A helical minibinder against a DUF427 domain protein

A surface made mostly of loops, with oily side chains scattered among charged ones, poses a chemical problem: a binder must cover the oily groups while compensating polar groups for the water they lose. A 77-residue minibinder faced such a site on a DUF427 domain-containing protein from Petrotogaceae. All structures and binding effects described here were computed, not observed.

Target sequence: MKKENVKDYPLPPKVEKVNKEVRIIFNEVEIARSSDAIRILQKNLLPVYYISKKDIKMQYLKKTERHTTCEYKGVADYFNIEVNGKTAENAAFYYPNPKKGFEGIENYISFYPAKMDACYVGNEKVDSKIGLFTGEWATSEVEIPERLKR

Starting binder sequence: NEEEDEMEIKSIRTRAENVLDDFMELLKKGKLTKEVTEDFEFAIKSLQEFAEEYDGDQDLYELIKRILEIFQYELNQ

Structure prediction before any mutation:
Amino acid sequence: MKKENVKDYPLPPKVEKVNKEVRIIFNEVEIARSSDAIRILQKNLLPVYYISKKDIKMQYLKKTERHTTCEYKGVADYFNIEVNGKTAENAAFYYPNPKKGFEGIENYISFYPAKMDACYVGNEKVDSKIGLFTGEWATSEVEIPERLKR
Amino acid sequence: NEEEDEMEIKSIRTRAENVLDDFMELLKKGKLTKEVTEDFEFAIKSLQEFAEEYDGDQDLYELIKRILEIFQYELNQ
């Protein structure tokens, strides 16, 4: 058995520990590196990876006024990523007050792979052309859903 | 089950709104290219297909349709 299938992911979404190192690169800087990452699995979506705040160079993250609501997780707050004069706008998000059942994500931040120069899960670079602006992380561990194939 | 479907429909709506917001930000800054706009269009069409698995409500369908009309308009500029 070689690949996960998103149709097998649960509802409500499941929070799962990641046994691989996750890294985020923007404008030649490694802004995050963690062996304490989690991922959230939701039926019919590719996984979304989250990194513990303790493993993020938070000086590069600047809060914005953007908020969105997830019916499962609560209200997300957003950050710009600003590194050496370059900015990725609203490129990361987190849930400062998660809904019941999701308390464990309070101190974790997710990044949009399409807005970073690279995101890695272990030694694999996330394919940022899949999922694009939806925050889904495409790796070889997961069968790419048909809706995401061009 | 209908409760899970309703929550997924709201999730898809939020994702579609986020895509539109990102698009509008680039439009405001004069940073849209044809290629970027096509990527946004693809993202919305992917969400439309996702919504079809949940018998999406009419309001979600209309929102996605309006977003696609905006993107198509910008592609023709």
């Amino acid at each position: 058995m070689k690949k996960e299938n998103v149709k097998d992911y649960p509802l409500p979404p499941k929070v799962e520990k990641v046994n691989k190192e996750v890294r985020i690169i923007f404008n030649e800087v490694e802004i995050a590196r963690s062996s304490d990452a989690i991922r959230i699995l939701q039926k019919n979506l590719l996984p979304v990876y989250y990194i513990s705040k303790k493993d993020i160079k938070m000086q590069y993250l600047k809060k914005t006024e953007r908020h969105t609501t997830c019916e499962y997780k609560g209200v997300a707050d957003y950050f710009n990523i600003e590194v050496n004069g370059k900015t990725a706008e609203n490129a990361a998000f987190y849930y400062p007050n998660p809904k019941k059942g999701f308390e464990g994500i309070e101190n974790y931040i997710s990044f949009y792979p399409a807005k970073m120069d690279a995101c890695y899960v272990g030694n694999e670079k996330v394919d940022s052309k899949i999922g694009l602006f939806t925050g889904e992380w495409a790796t070889s561990e997961v069968e790419i859903p048909e809706r995401l194939k061009r | 089950n209908e409760e899970e479907d309703e929550m997924e429909i709201k999730s898809i709506r939020t994702r579609a709104e986020n895509v539109l917001d990102d698009f509008m930000e680039l439009l405001k800054k004069g940073k849209l290219t044809k290629e970027v706009t096509e990527d946004f269009e693809f993202a919305i069409k992917s969400l439309q297909e996702f919504a079809e698995e949940y018998d999406g409500d009419q309001d979600l369908y209309e929102l996605i349709k309006r977003i696609l009309e905006i993107f198509q308009y910008e592609l023709n500029q």

Each mutant was built on the baseline, the best design up to that point, and compared with it.

Mutant 1. D22E lengthened an acid in the binder's first helix, where Asp22 formed salt bridges with the target's Arg66 and Lys115. Carrying D22E, the binder was predicted to bind about like the baseline, which stayed in place. Glu22 retained only the Lys115 bridge, so its extra reach apparently bought nothing.

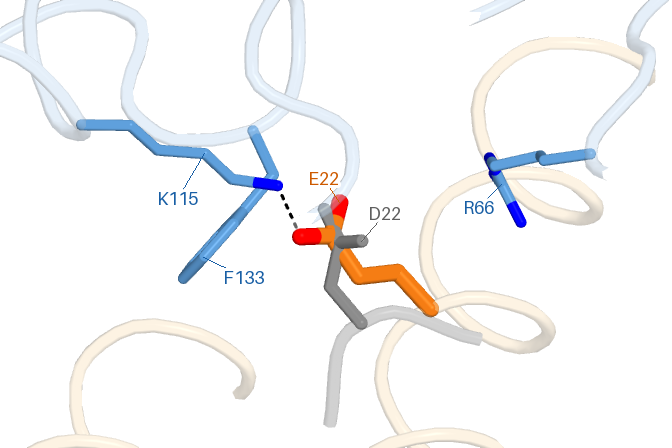
D22E with the target's Arg66, Lys115 and Phe133; close-ups show the old side chain in gray, the new one in orange and target residues in blue. The close-ups each come from a single predicted structure, whose polar contacts are dashed; the text counts only contacts that most of the models share.

Mutant 2. F50K replaced a second-helix ring that packed against the target's Asn44, Leu45 and Arg147. The computed verdict was much worse binding, and the mutation was dropped. No reliable bound structure emerged. Lysine probably both sacrificed the ring's packing and brought positive charge too near Arg147.

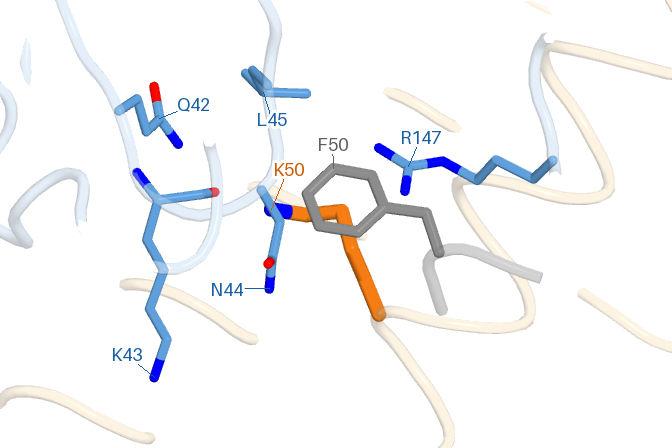
F50K with the target's Gln42, Lys43, Asn44, Leu45 and Arg147.

Mutant 3. M7N and R15Y changed the first helix together. Met7 lay against the target's Glu71 and Tyr72, while Arg15 touched target Leu45 and hydrogen-bonded to the backbone of Thr134. So mutated, the binder was expected to bind far less strongly and was discarded. Its placement was uncertain, and either lost anchor could have been responsible.

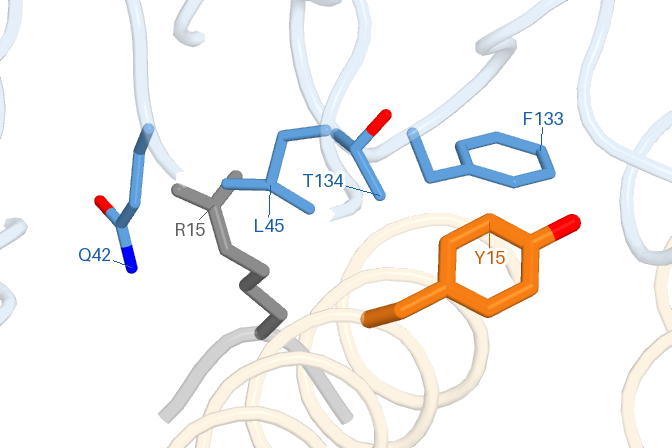
R15Y with the target's Gln42, Leu45, Phe133 and Thr134.

Mutant 4. S11T added a methyl group to a first-helix serine that only grazed the target's Gln42. Predicted affinity increased, and this mutant became the baseline. Thr11 hydrogen-bonded to Gln42, perhaps because branching held its hydroxyl in a useful orientation. Binder Arg15 and Glu4 also gained salt bridges to target Glu136 and Lys43, respectively, although some other contacts faded.

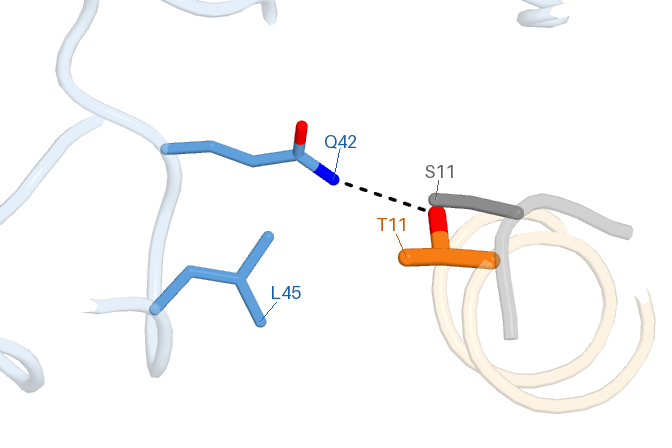
S11T with the target's Gln42 and Leu45.

Mutant 5. E4F put a ring near the start of the first helix, where Glu4 touched the target's Leu11 and paired with Lys43. Against the baseline, the mutant was modelled as the weaker binder and was set aside. Phe4 found no lasting target contact, suggesting that a salt bridge had been surrendered for nothing.

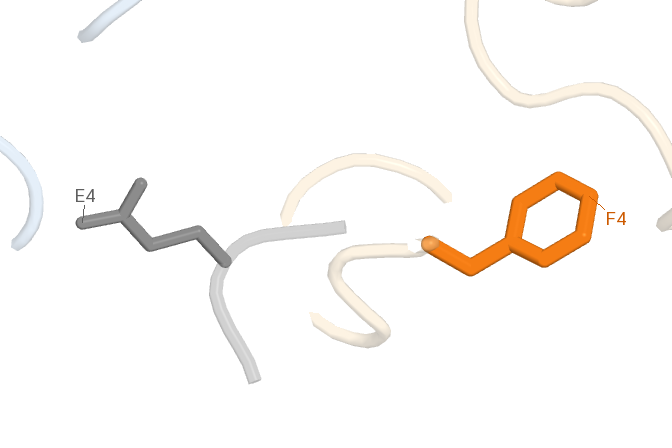
E4F, with the old binder laid onto the new pose and no target residue close enough to draw.

Mutant 6. F42L shrank the binder's Phe42, a second-helix residue resting on the target's Leu148, Lys149 and Arg150. With leucine there, the binder was predicted to bind far worse, so phenylalanine stayed. The complex could not be modelled with confidence. Hydrophobicity alone seemed insufficient; a broad, flat ring may better cover these long side chains.

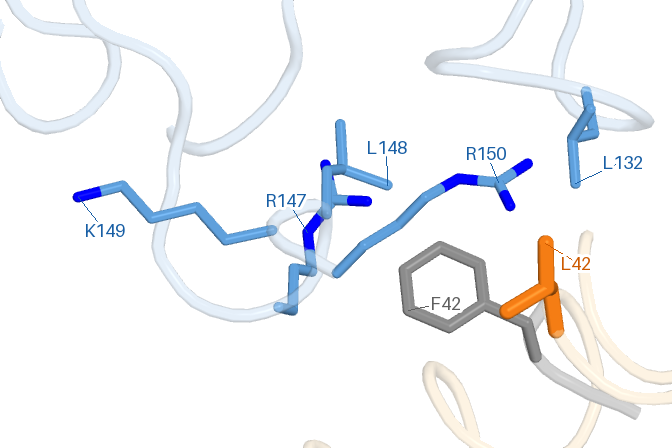
F42L with the target's Leu132, Arg147, Leu148, Lys149 and Arg150.

Mutant 7. E8W and F40I altered one residue in each helix. Glu8 contacted the target's Leu11, and Phe40 packed on target Phe133. In the calculation, binding worsened sharply, and neither mutation was kept. No dependable pose was found. Crowding by tryptophan or loss of ring-to-ring packing could explain this, but the effects were not separated.

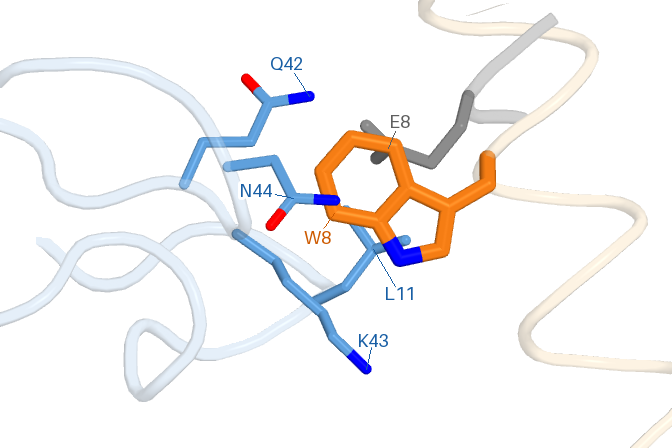
E8W with the target's Leu11, Gln42, Lys43 and Asn44.

Mutant 8. V19I added one carbon to a first-helix valine that scarcely reached the target's Phe133. With this mutation, the binder was expected to bind more strongly, and it became the baseline. Ile19 packed against Phe133, as did the binder's Ala43. The longer side chain probably closed a gap around the target's ring.

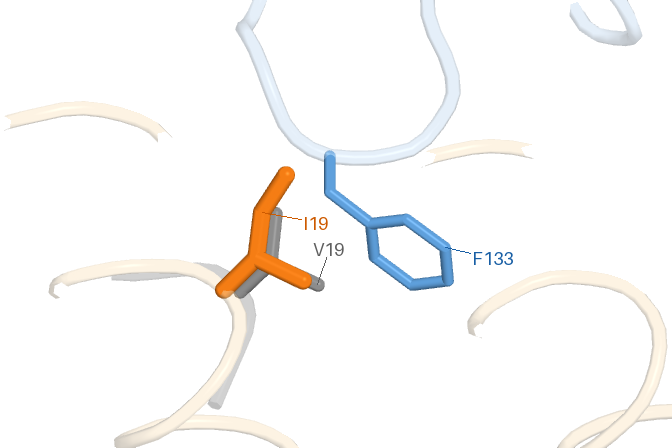
V19I with the target's Phe133.

Mutant 9. F42M placed a flexible chain where the binder's Phe42 met target Leu148, Lys149 and Arg150. Predicted affinity fell steeply, leaving the baseline unchanged. Met42 touched Leu132 and Arg150 but missed Leu148 and Lys149, and binder Ala43 lost Phe133. New salt bridges elsewhere apparently could not repay the lost packing.

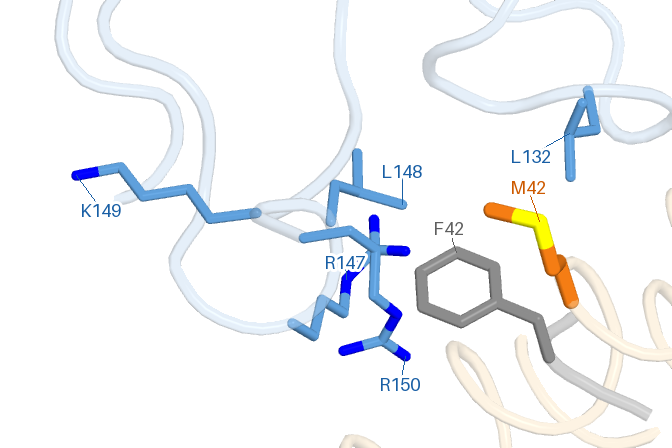
F42M with the target's Leu132, Arg147, Leu148, Lys149 and Arg150.

Mutant 10. F42L recurred, now alongside Ile19, again removing the binder's ring from target Leu148, Lys149 and Arg150. Compared with the baseline, this mutant was computed to bind far more weakly and was dropped. It again lacked a trustworthy pose, so better packing at Phe133 did not appear to make the ring dispensable.

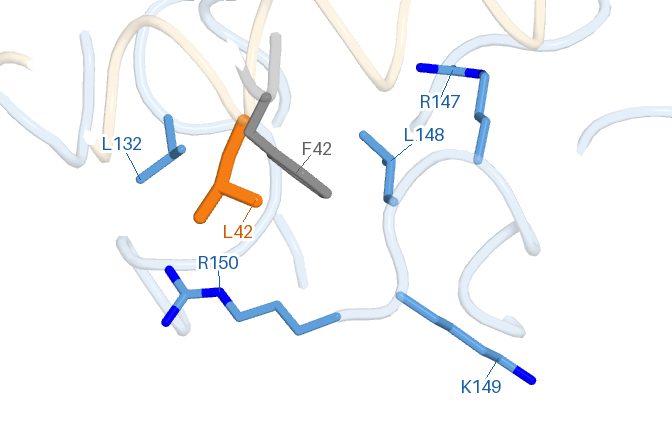
F42L in the Ile19 binder, with the target's Leu132, Arg147, Leu148, Lys149 and Arg150.

Mutant 11. D39Y and F42Q changed the second helix. Asp39 touched the target's Leu132 and Phe133 and paired with Arg150, while binder Phe42 covered target Leu148 through Arg150. Carrying both mutations, the binder was predicted to bind much worse and was discarded. Its pose was unresolved. Losing Phe42 might have sufficed, so the effect of Tyr39 remained unknown.

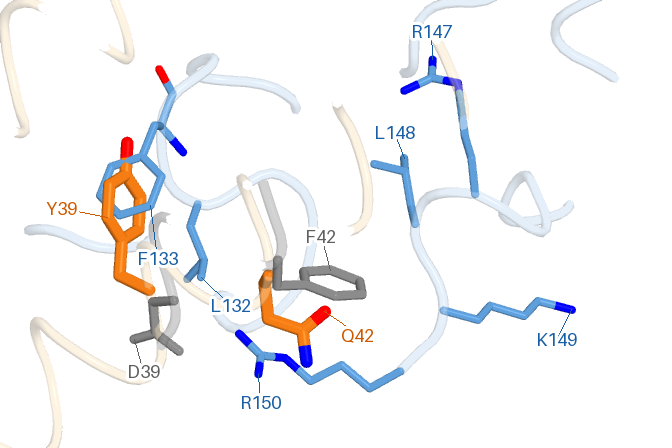
D39Y and F42Q, laid onto the earlier design's pose, with the target's Leu132, Phe133, Arg147, Leu148, Lys149 and Arg150.

Mutant 12. F50E put an acid where the binder's Phe50 packed against target Asn44, Leu45 and Arg147. The modelled verdict was worse binding, and the baseline stood. Glu50 formed a salt bridge with Arg147 but no longer reached Asn44 or Leu45. Its charge plausibly made it less damaging than lysine, yet could not replace a ring.

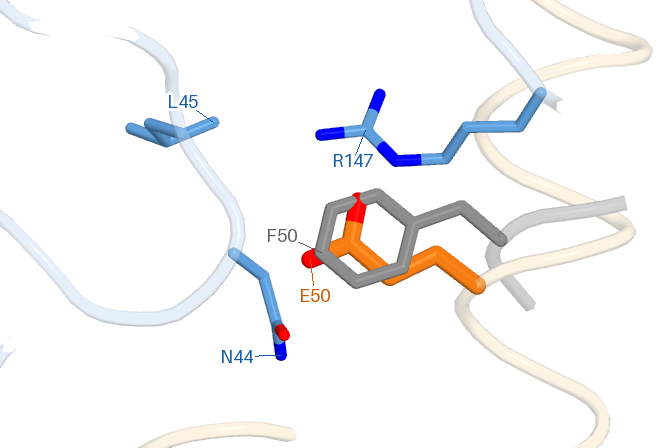
F50E with the target's Asn44, Leu45 and Arg147.

Mutant 13. T14N and F50W came together. Thr14, in the first helix, only brushed the target's Thr69, while Phe50 lay on target Asn44, Leu45 and Arg147. With both mutations, the binder was expected to bind more strongly and became the baseline. Asn14 hydrogen-bonded to target Glu71, Trp50 kept all the old ring's partners, and binder Ser46 gained packing on Arg147. The hydrogen bond, the broader ring or both may have helped.

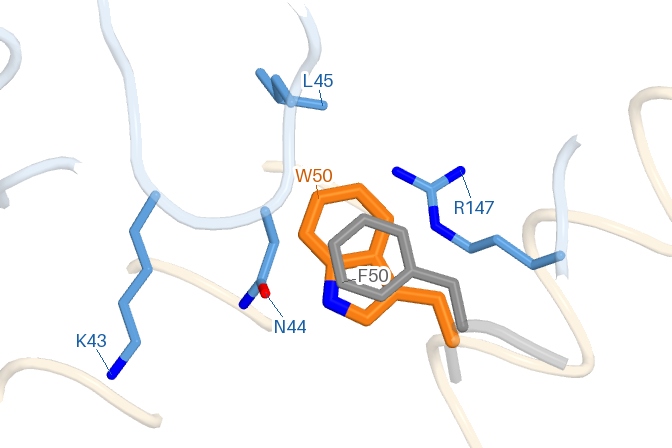
F50W with the target's Lys43, Asn44, Leu45 and Arg147.

Mutant 14. E8Q neutralized the binder's Glu8, which touched target Leu11 and by then hydrogen-bonded to Asn44. Predicted affinity was roughly maintained, and the baseline was retained. Gln8 preserved both interactions, suggesting that they did not depend on charge.

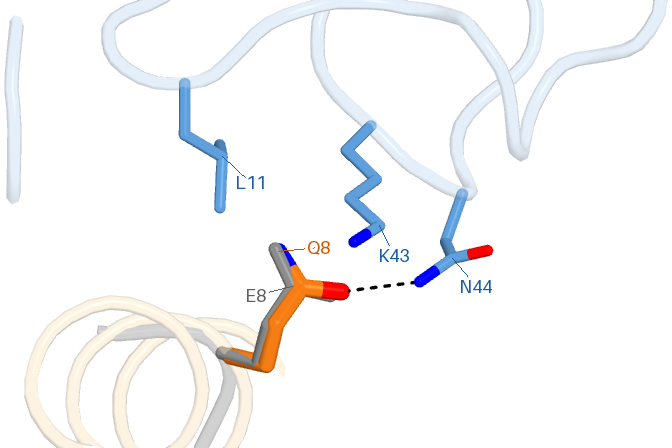
E8Q with the target's Leu11, Lys43 and Asn44.

Mutant 15. T11V and F40Y removed one hydroxyl and added another. Binder Thr11 hydrogen-bonded to the target's Gln42 and Glu71, and Phe40 rested on target Phe133. Beside the baseline, the mutant was computed to bind more weakly, so it was dropped. Val11 hardly met Gln42, whereas Tyr40 still packed on Phe133. The lost hydrogen bonds were a plausible cause, though Tyr40 could have contributed.

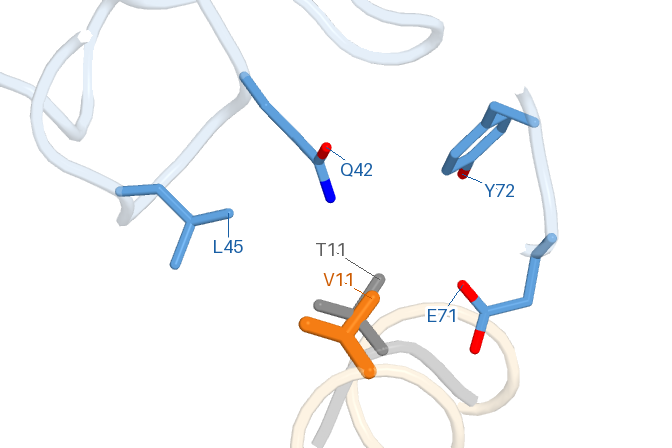
T11V with the target's Gln42, Leu45, Glu71 and Tyr72.

Mutant 16. D21E extended a first-helix acid that made only glancing contact with the target's Arg66. Carrying D21E, the binder was predicted to bind much like the baseline, which was kept. Glu21 did form a salt bridge with Arg66, but competition from water may have cancelled its benefit.

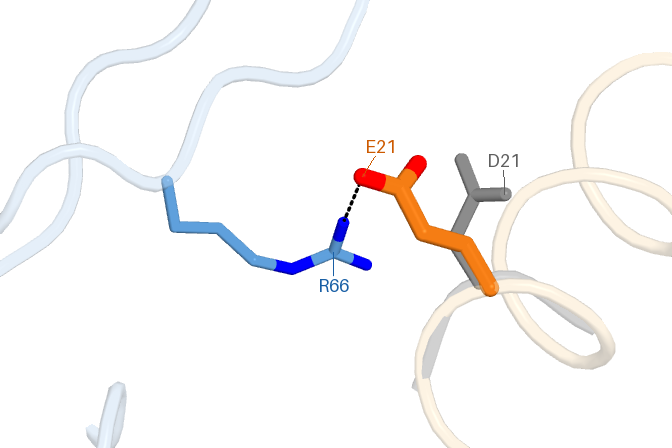
D21E with the target's Arg66.

The best design was mutant 13, carrying S11T, T14N, V19I and F50W. It had a confidently modelled interface and was predicted to bind far better than the starting binder.

Final binder sequence: NEEEDEMEIKTIRNRAENILDDFMELLKKGKLTKEVTEDFEFAIKSLQEWAEEYDGDQDLYELIKRILEIFQYELNQ

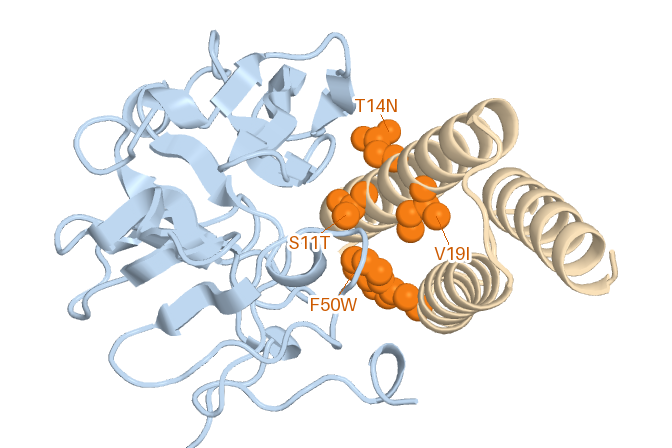
The whole final complex, with the target pale blue, the binder pale orange and side chains that differ from the start as orange spheres.

Overall, the predictions favored aromatic rings at two binder positions: phenylalanine at 42, against target Leu148 through Arg150, and phenylalanine or tryptophan at 50, against target Asn44, Leu45 and Arg147. They also favored enclosing target Phe133 with isoleucine at binder position 19, alongside Phe40 and Ala43.

Along the first helix, the preferred design offered hydrogen-bonding side chains, Thr11 and Asn14, to the target's Gln42 and Glu71, with Glu4 facing target Lys43. Binder Met7, Arg15 and Asp39 also contacted the target, but their individual importance was never isolated.

The predictions argued against leucine or methionine at binder position 42, either charge at 50, and phenylalanine at 4. Glutamine at 8 and longer acids at 21 or 22 were tolerated without gain, and a new salt bridge was not by itself a sign of better predicted binding.